Client: A tyrosine sits on a loop of this target, a glutaredoxin domain-containing protein from Cryptophyceae. How does my 76-residue minibinder meet it?

Target: MILMVAVGLAVVQGKSAEDHMMDAIKQHKVQIFSKSYCPYCKNAKSVFEKMGVEYHADELDQMSNGAEIQAELAKLTGQRTVPNIFIDGKHLGGNDDCVRAKESGKLATLLKDAGVKFEL

Starting binder: SARELLELHLEEFRADPGRLENMTPEDRRRAIAATRRKIEEFKGEPEVAEQAREMRQIIAAAERLNREDAADRRRQ

Modelled complex:
């Protein structure tokens, strides 16, 4: 039973919250940790969508370990809230940070440096 | 800890007092479902009773707003 339990846990659980967080940040040029009902999350996604930028979003409210992932994000970044946005593995911040970066032209620079095609 | 995880959920609703009013009925349903899942996930954890109470208040408020929106649509 011990071996079956250990194998079952490994198969069922998959990655830890910390590993999921780090893998998502590494695997996606634009990564948004999000909640499906969050208006600020929808606004941040709209910024990228209007630029024609592909992004990956983890909807933490729909994931069984979503709260744990959010806690790991707070440990890594100091940010406790969603949206929590990374570009090319670098922490951009939340919705206010995203909007400010868009308005200043910094978002375009970050996307260009990441090799991401976008529309002005 | 259970308390920390529930506090993270609650902080987003506390940070914007008008958040529920600004959601669509569909988004409120999603918020209700997510909040119910958190209550159930930590059911029987005595140290989070206060957080669970606050979460139930959020659910009740969101449900009231959806009922009010439904009533308004019938009048229009």
């Amino acid at each position: 039973m011990i071996l079956m339990v250990a194998v079952g846990l490994a198969v069922v659980q998959g990655k830890s919250a910390e590993d999921h967080m780090m893998d998502a940040i590494k695997q996606h040029k634009v990564q948004i940790f999000s909640k499906s009902y969050c208006p600020y999350c929808k606004n941040a996604k709209s910024v990228f969508e209007k630029m024609g930028v592909e992004y990956h979003a983890d909807e933490l409210d729909q994931m069984s370990n979503g709260a744990e992932i959010q806690a790991e994000l707070a440990k890594l970044t100091g940010q406790r809230t969603v949206p929590n946005i990374f570009i090319d593995g670098k922490h951009l911040g939340g919705n206010d940070d995203c909007v400010r970066a868009k308005e200043s032209g910094k978002l375009a620079t970050l996307l260009k440096d990441a090799g991401v095609k976008f529309e002005l | 800890s259970a308390r920390e995880l529930l506090e993270l959920h609650l902080e987003e609703f506390r940070a914007d007092p008008g958040r529920l009013e600004n959601m669509t009925p569909e988004d409120r349903r999603r918020a209700i479902a997510a909040t119910r899942r958190k209550i159930e996930e930590f059911k029987g954890e005595p140290e989070v009773a206060e957080q669970a109470r606050e979460m139930r208040q959020i659910i009740a408020a969101a449900e009231r707003l959806n009922r009010e929106d439904a009533a308004d649509r019938r009048r229009q």

Consultant: That is target Tyr37, and binder Phe13, Met23, Asp27, Arg30 and Ala31 gather around it. Nearby, the binder's first helix forms salt bridges with target Lys35 and Arg80. All the structures and binding effects here are computed estimates, which only experiments could confirm.

Client: What happens with leucine in place of binder Ala52?

Consultant: It ranks better, and this candidate becomes the working design. Neither side chain at this fourth-helix position keeps contact with the target, so the interface doesn't explain the gain.

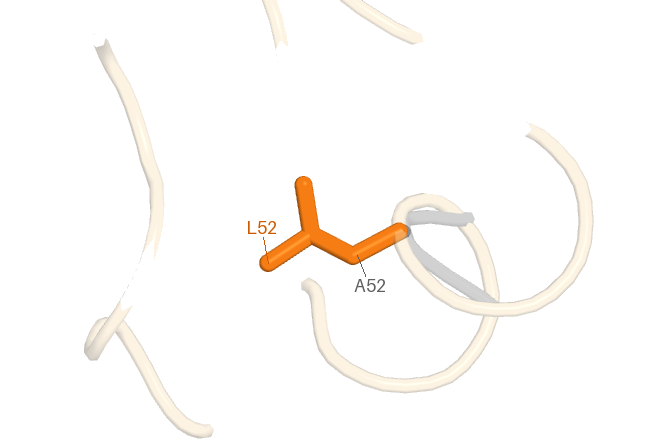
Leucine (orange) in place of binder Ala52 (gray), with no target residue, blue in other close-ups, near enough to draw. Here and below, any dashes link polar atoms that lie close in one sampled model; some don't hold up in repeat predictions, and the text doesn't count them.

Client: And serine in place of Met23?

Consultant: That scores far below the working design. Met23, on a binder loop, rests against target Tyr37 and Pro39; with serine, the binder cannot be placed reliably. A small polar group probably covers those rings poorly.

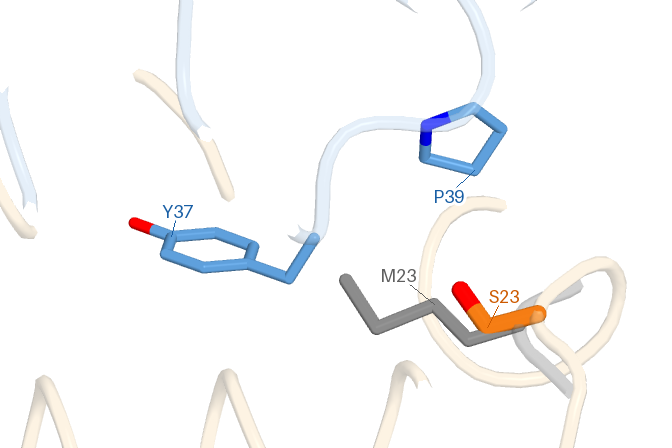
Serine in place of binder Met23, beside target Tyr37 and Pro39.

Client: What about arginine in place of His9, in the first helix?

Consultant: It is expected to hurt badly. His9 only grazes target Lys35 and Tyr37, yet arginine leaves the binding arrangement uncertain. A long, positive side chain may be unwelcome beside that lysine.

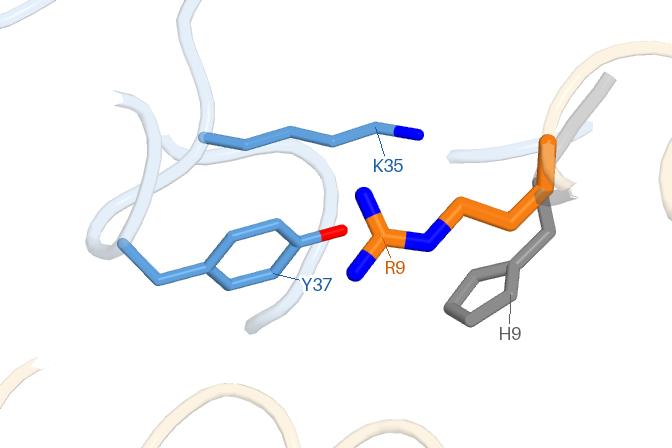
Arginine in place of binder His9, overlaid on the earlier pose near target Lys35 and Tyr37.

Client: How does alanine in place of Arg30 fare?

Consultant: It ranks far worse. From the binder's third helix, Arg30 lies against target Tyr37, which alanine scarcely reaches. Losing that cover seems to outweigh removing a positive charge near target Lys42.

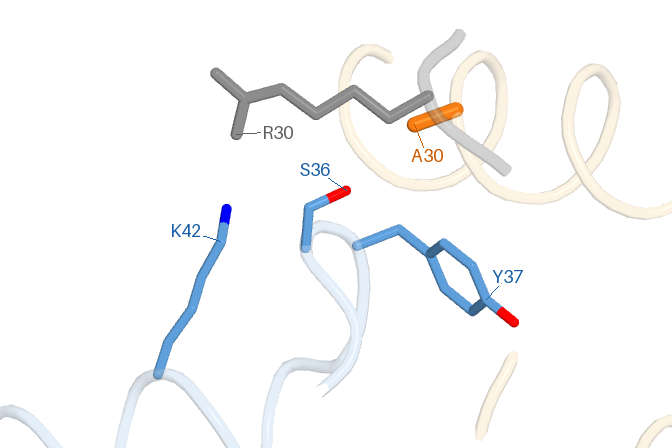
Alanine in place of binder Arg30, with target Ser36, Tyr37 and Lys42.

Client: One turn along, asparagine in place of Ala34?

Consultant: This candidate is predicted to bind much more weakly. Ala34 lightly brushes target Tyr37 and Asp61, and with asparagine no dependable complex emerges. Perhaps the amide finds no suitable hydrogen-bond partners, but the cause is unclear.

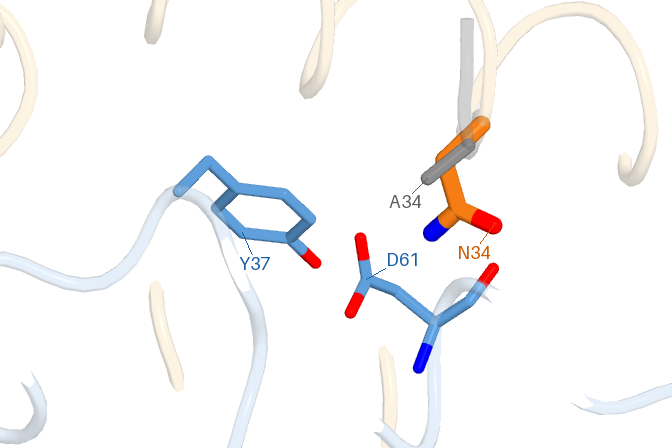
Asparagine in place of binder Ala34, near target Tyr37 and Asp61.

Client: What of methionine in place of the binder's Arg37?

Consultant: The ranking hardly moves, so arginine stays. Its hydrogen bond from the third helix to the backbone of target Asp61 disappears, and methionine makes no lasting contact. That bond apparently contributes little.

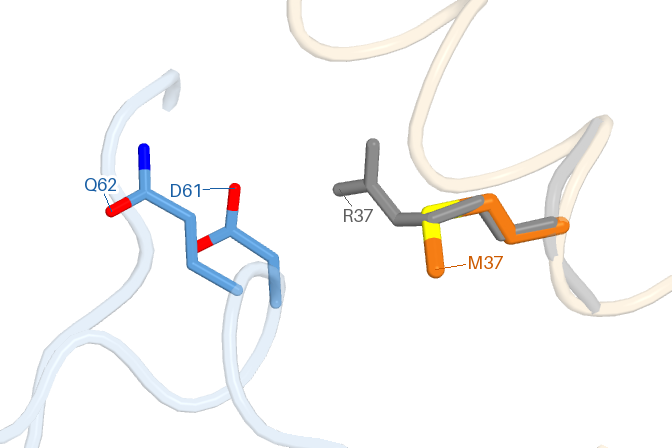
Methionine in place of binder Arg37, with target Asp61 and Gln62.

Client: And next door, methionine in place of Lys38?

Consultant: That is predicted to bind much more tightly, and it joins Leu52 in the working design. Both side chains merely skim target Ala67, so contacts don't account for it. Removing a charge or improving the binder's own packing might be responsible.

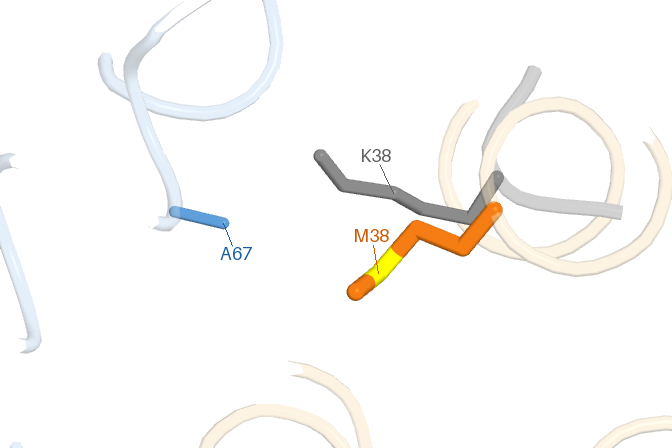
Methionine in place of binder Lys38, near target Ala67.

Client: What does tyrosine in place of Glu11 do?

Consultant: It scores about level and is not kept. This first-helix glutamate forms a salt bridge with target Arg80. Tyrosine instead leans on target Arg80 and Thr81, while binder Glu12 also gains contact with Thr81. The added packing may offset the lost charge pair.

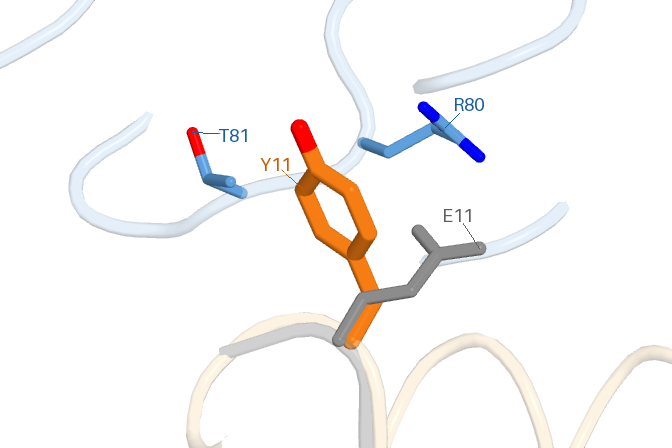
Tyrosine in place of binder Glu11, beside target Arg80 and Thr81.

Client: How about leucine in place of Arg19, in the second helix?

Consultant: This replacement is expected to help, and it is carried forward. Arginine hardly meets target Cys38 and Tyr40, whereas leucine settles against target Pro39 and Tyr40, whose rings plausibly suit a nonpolar partner. Binder Glu11 also gains packing against target Arg80 and Thr81, and binder Glu12 against Thr81.

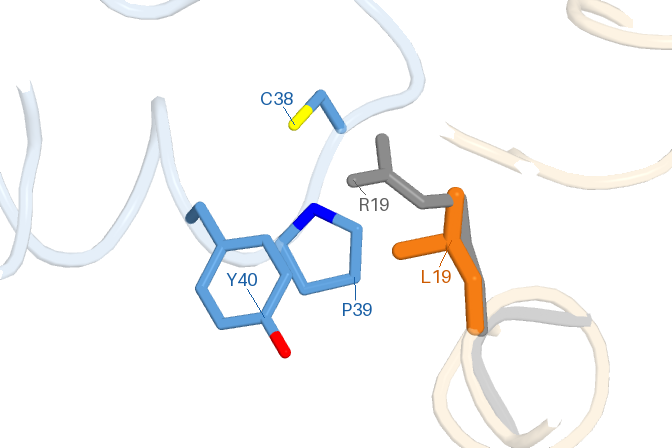
Leucine in place of binder Arg19, with target Cys38, Pro39 and Tyr40.

Client: Lysine in place of Glu12?

Consultant: It ranks far worse. From the first helix, Glu12 pairs with target Lys35, hydrogen-bonds to target Gln70 and the Val82 backbone, and fits against Thr81 and Val82. With lysine, the binder has no trustworthy placement. The reversed charge probably repels Lys35, and lysine cannot accept hydrogen bonds as glutamate does.

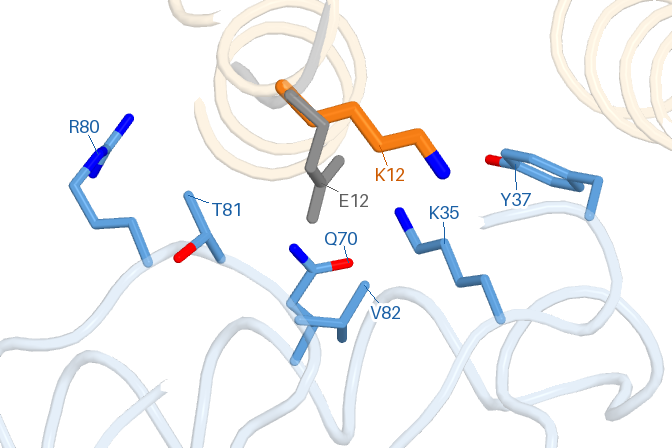
Lysine in place of binder Glu12, overlaid on the earlier pose near target Lys35, Gln70, Thr81 and Val82.

Client: What about tryptophan in place of Met23?

Consultant: Much weaker binding is predicted. Tryptophan still touches target Tyr37 and Pro39, but changes appear elsewhere. Binder Glu12 trades its hydrogen bond to target Gln70 for one to Tyr37, and both it and binder Glu11 lose target Thr81. The bulky ring may shift how the binder sits.

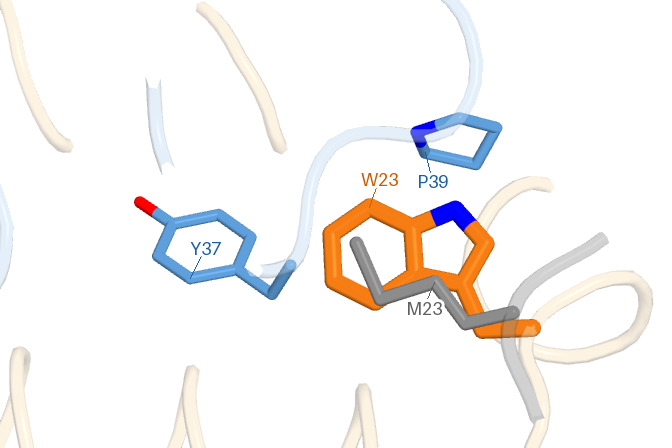
Tryptophan in place of binder Met23, beside target Tyr37 and Pro39.

Client: And glutamate in place of Ala34?

Consultant: It ranks about the same, so alanine remains. Where alanine makes only glancing contact, glutamate lies against target Lys35, Tyr37 and Asp61, adding a salt bridge to the lysine and a hydrogen bond to the tyrosine. Binder Leu8, meanwhile, loses target Gln70. That loss and the cost of stripping water from a charge may cancel the gains. Since glutamate fits, size alone is unlikely to explain the asparagine result.

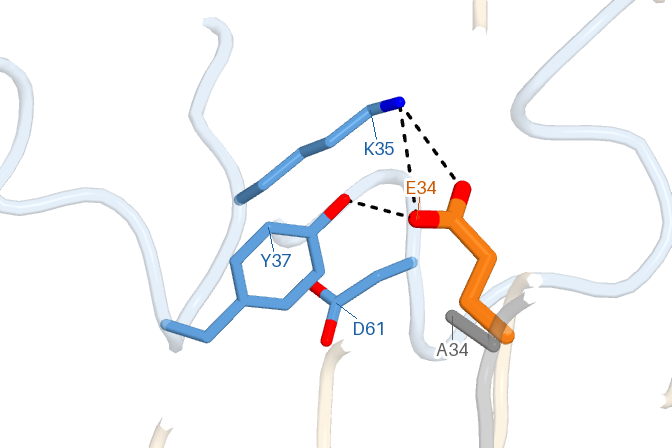
Glutamate in place of binder Ala34, with target Lys35, Tyr37 and Asp61.

Client: How does phenylalanine in place of Glu12 compare?

Consultant: It scores far below the working design. The ring meets target Tyr37 and Cys38, but glutamate's salt bridge and hydrogen bonds are gone. Binder Glu11 also loses packing against target Arg80 and Thr81, as does binder Asp16 against target Tyr40. Together with the lysine result, this suggests that the polar network itself matters.

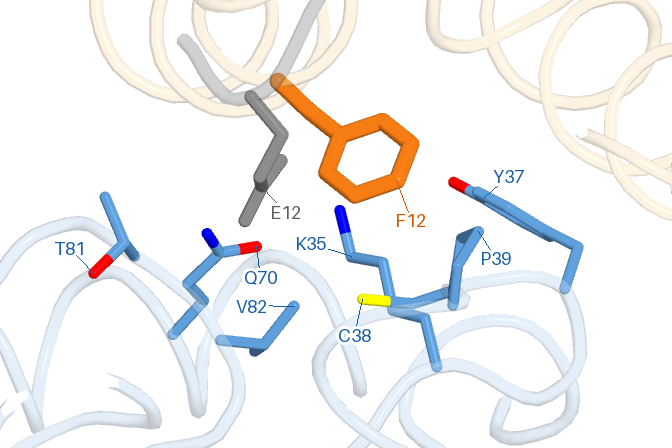
Phenylalanine in place of binder Glu12, among target Lys35, Tyr37, Cys38, Gln70 and Val82.

Client: Leucine in place of Phe13?

Consultant: That is expected to hurt. Phe13 reaches target Tyr37 from the first helix, while leucine holds no steady contact. Packing also lapses between binder Glu11 and target Thr81, and between binder Asp16 and target Tyr40. The aromatic ring's reach and shape seem to matter beyond being nonpolar.

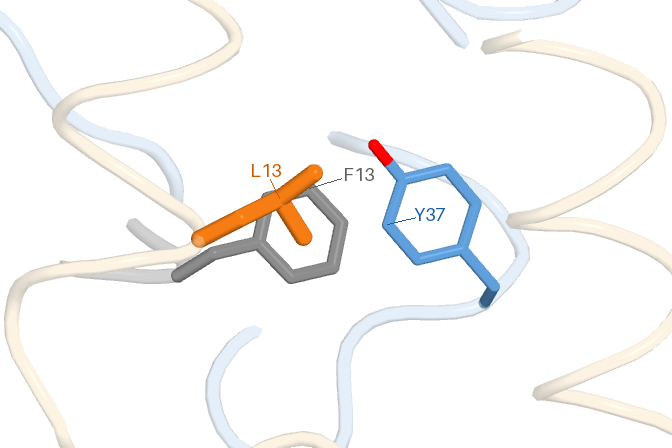
Leucine in place of binder Phe13, near target Tyr37.

Client: What comes of aspartate in place of Met23?

Consultant: This candidate ranks far worse. Aspartate keeps contact with target Pro39 but loses Tyr37, and binder Leu19 comes away from target Tyr40. With serine and tryptophan also faring badly, the position appears to need a flexible, nonpolar side chain of moderate size.

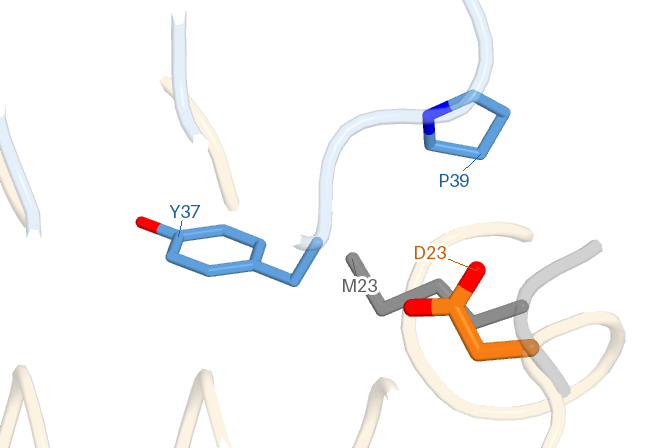
Aspartate in place of binder Met23, beside target Tyr37 and Pro39.

Client: And threonine in place of Arg30?

Consultant: Predicted binding is essentially unchanged, and the working design keeps arginine. Threonine maintains the contact with target Tyr37 that alanine nearly loses, which suggests that covering the ring counts for more here than charge.

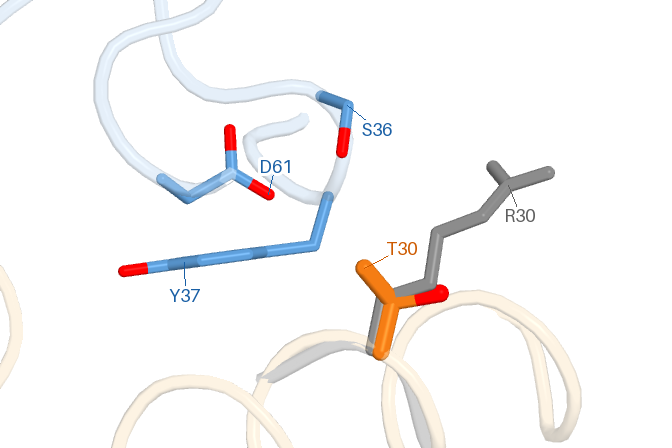
Threonine in place of binder Arg30, with target Ser36, Tyr37 and Asp61.

Client: Which design comes out best overall?

Consultant: The one with leucine in place of Ala52, methionine in place of Lys38 and leucine in place of Arg19. It ranks far better than the start, and its interface is predicted with confidence.

Final binder: SARELLELHLEEFRADPGLLENMTPEDRRRAIAATRRMIEEFKGEPEVAEQLREMRQIIAAAERLNREDAADRRRQ

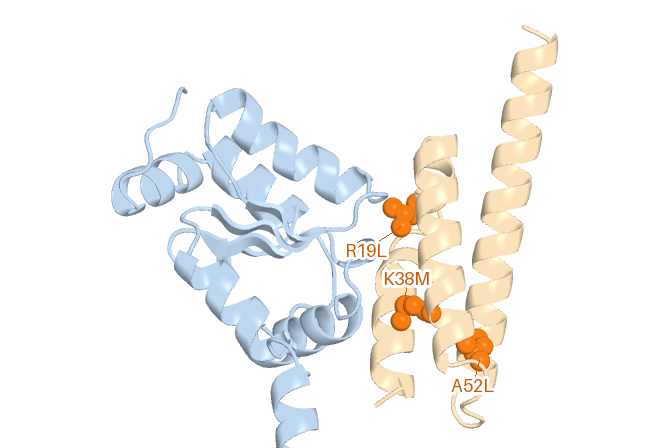
The final complex, with the target pale blue, the binder pale orange and the side chains that differ from the start as orange spheres.

Client: So what does this target want from a binder?

Consultant: The predictions favor snug cover for target Tyr37, Pro39 and Tyr40. On the binder, that means an aromatic ring at position 13, methionine at 23, leucine at 19, and a side chain at 30 that reaches the tyrosine, as arginine and threonine do. They also favor glutamate at binder position 12, tying together target Lys35, Gln70 and the Val82 backbone. Binder Met38 and Leu52 are expected to help too, although contacts don't show why.

Binder positions 11 and 37 each tolerate the replacement tried, and 34 accepts alanine or glutamate. The predictions argue against lysine or phenylalanine at 12, a small polar, acidic or very bulky residue at 23, leucine at 13, alanine at 30, arginine at 9 and asparagine at 34. Extra contacts alone don't ensure a better rank, so weigh each replacement by what it disturbs as well as what it adds.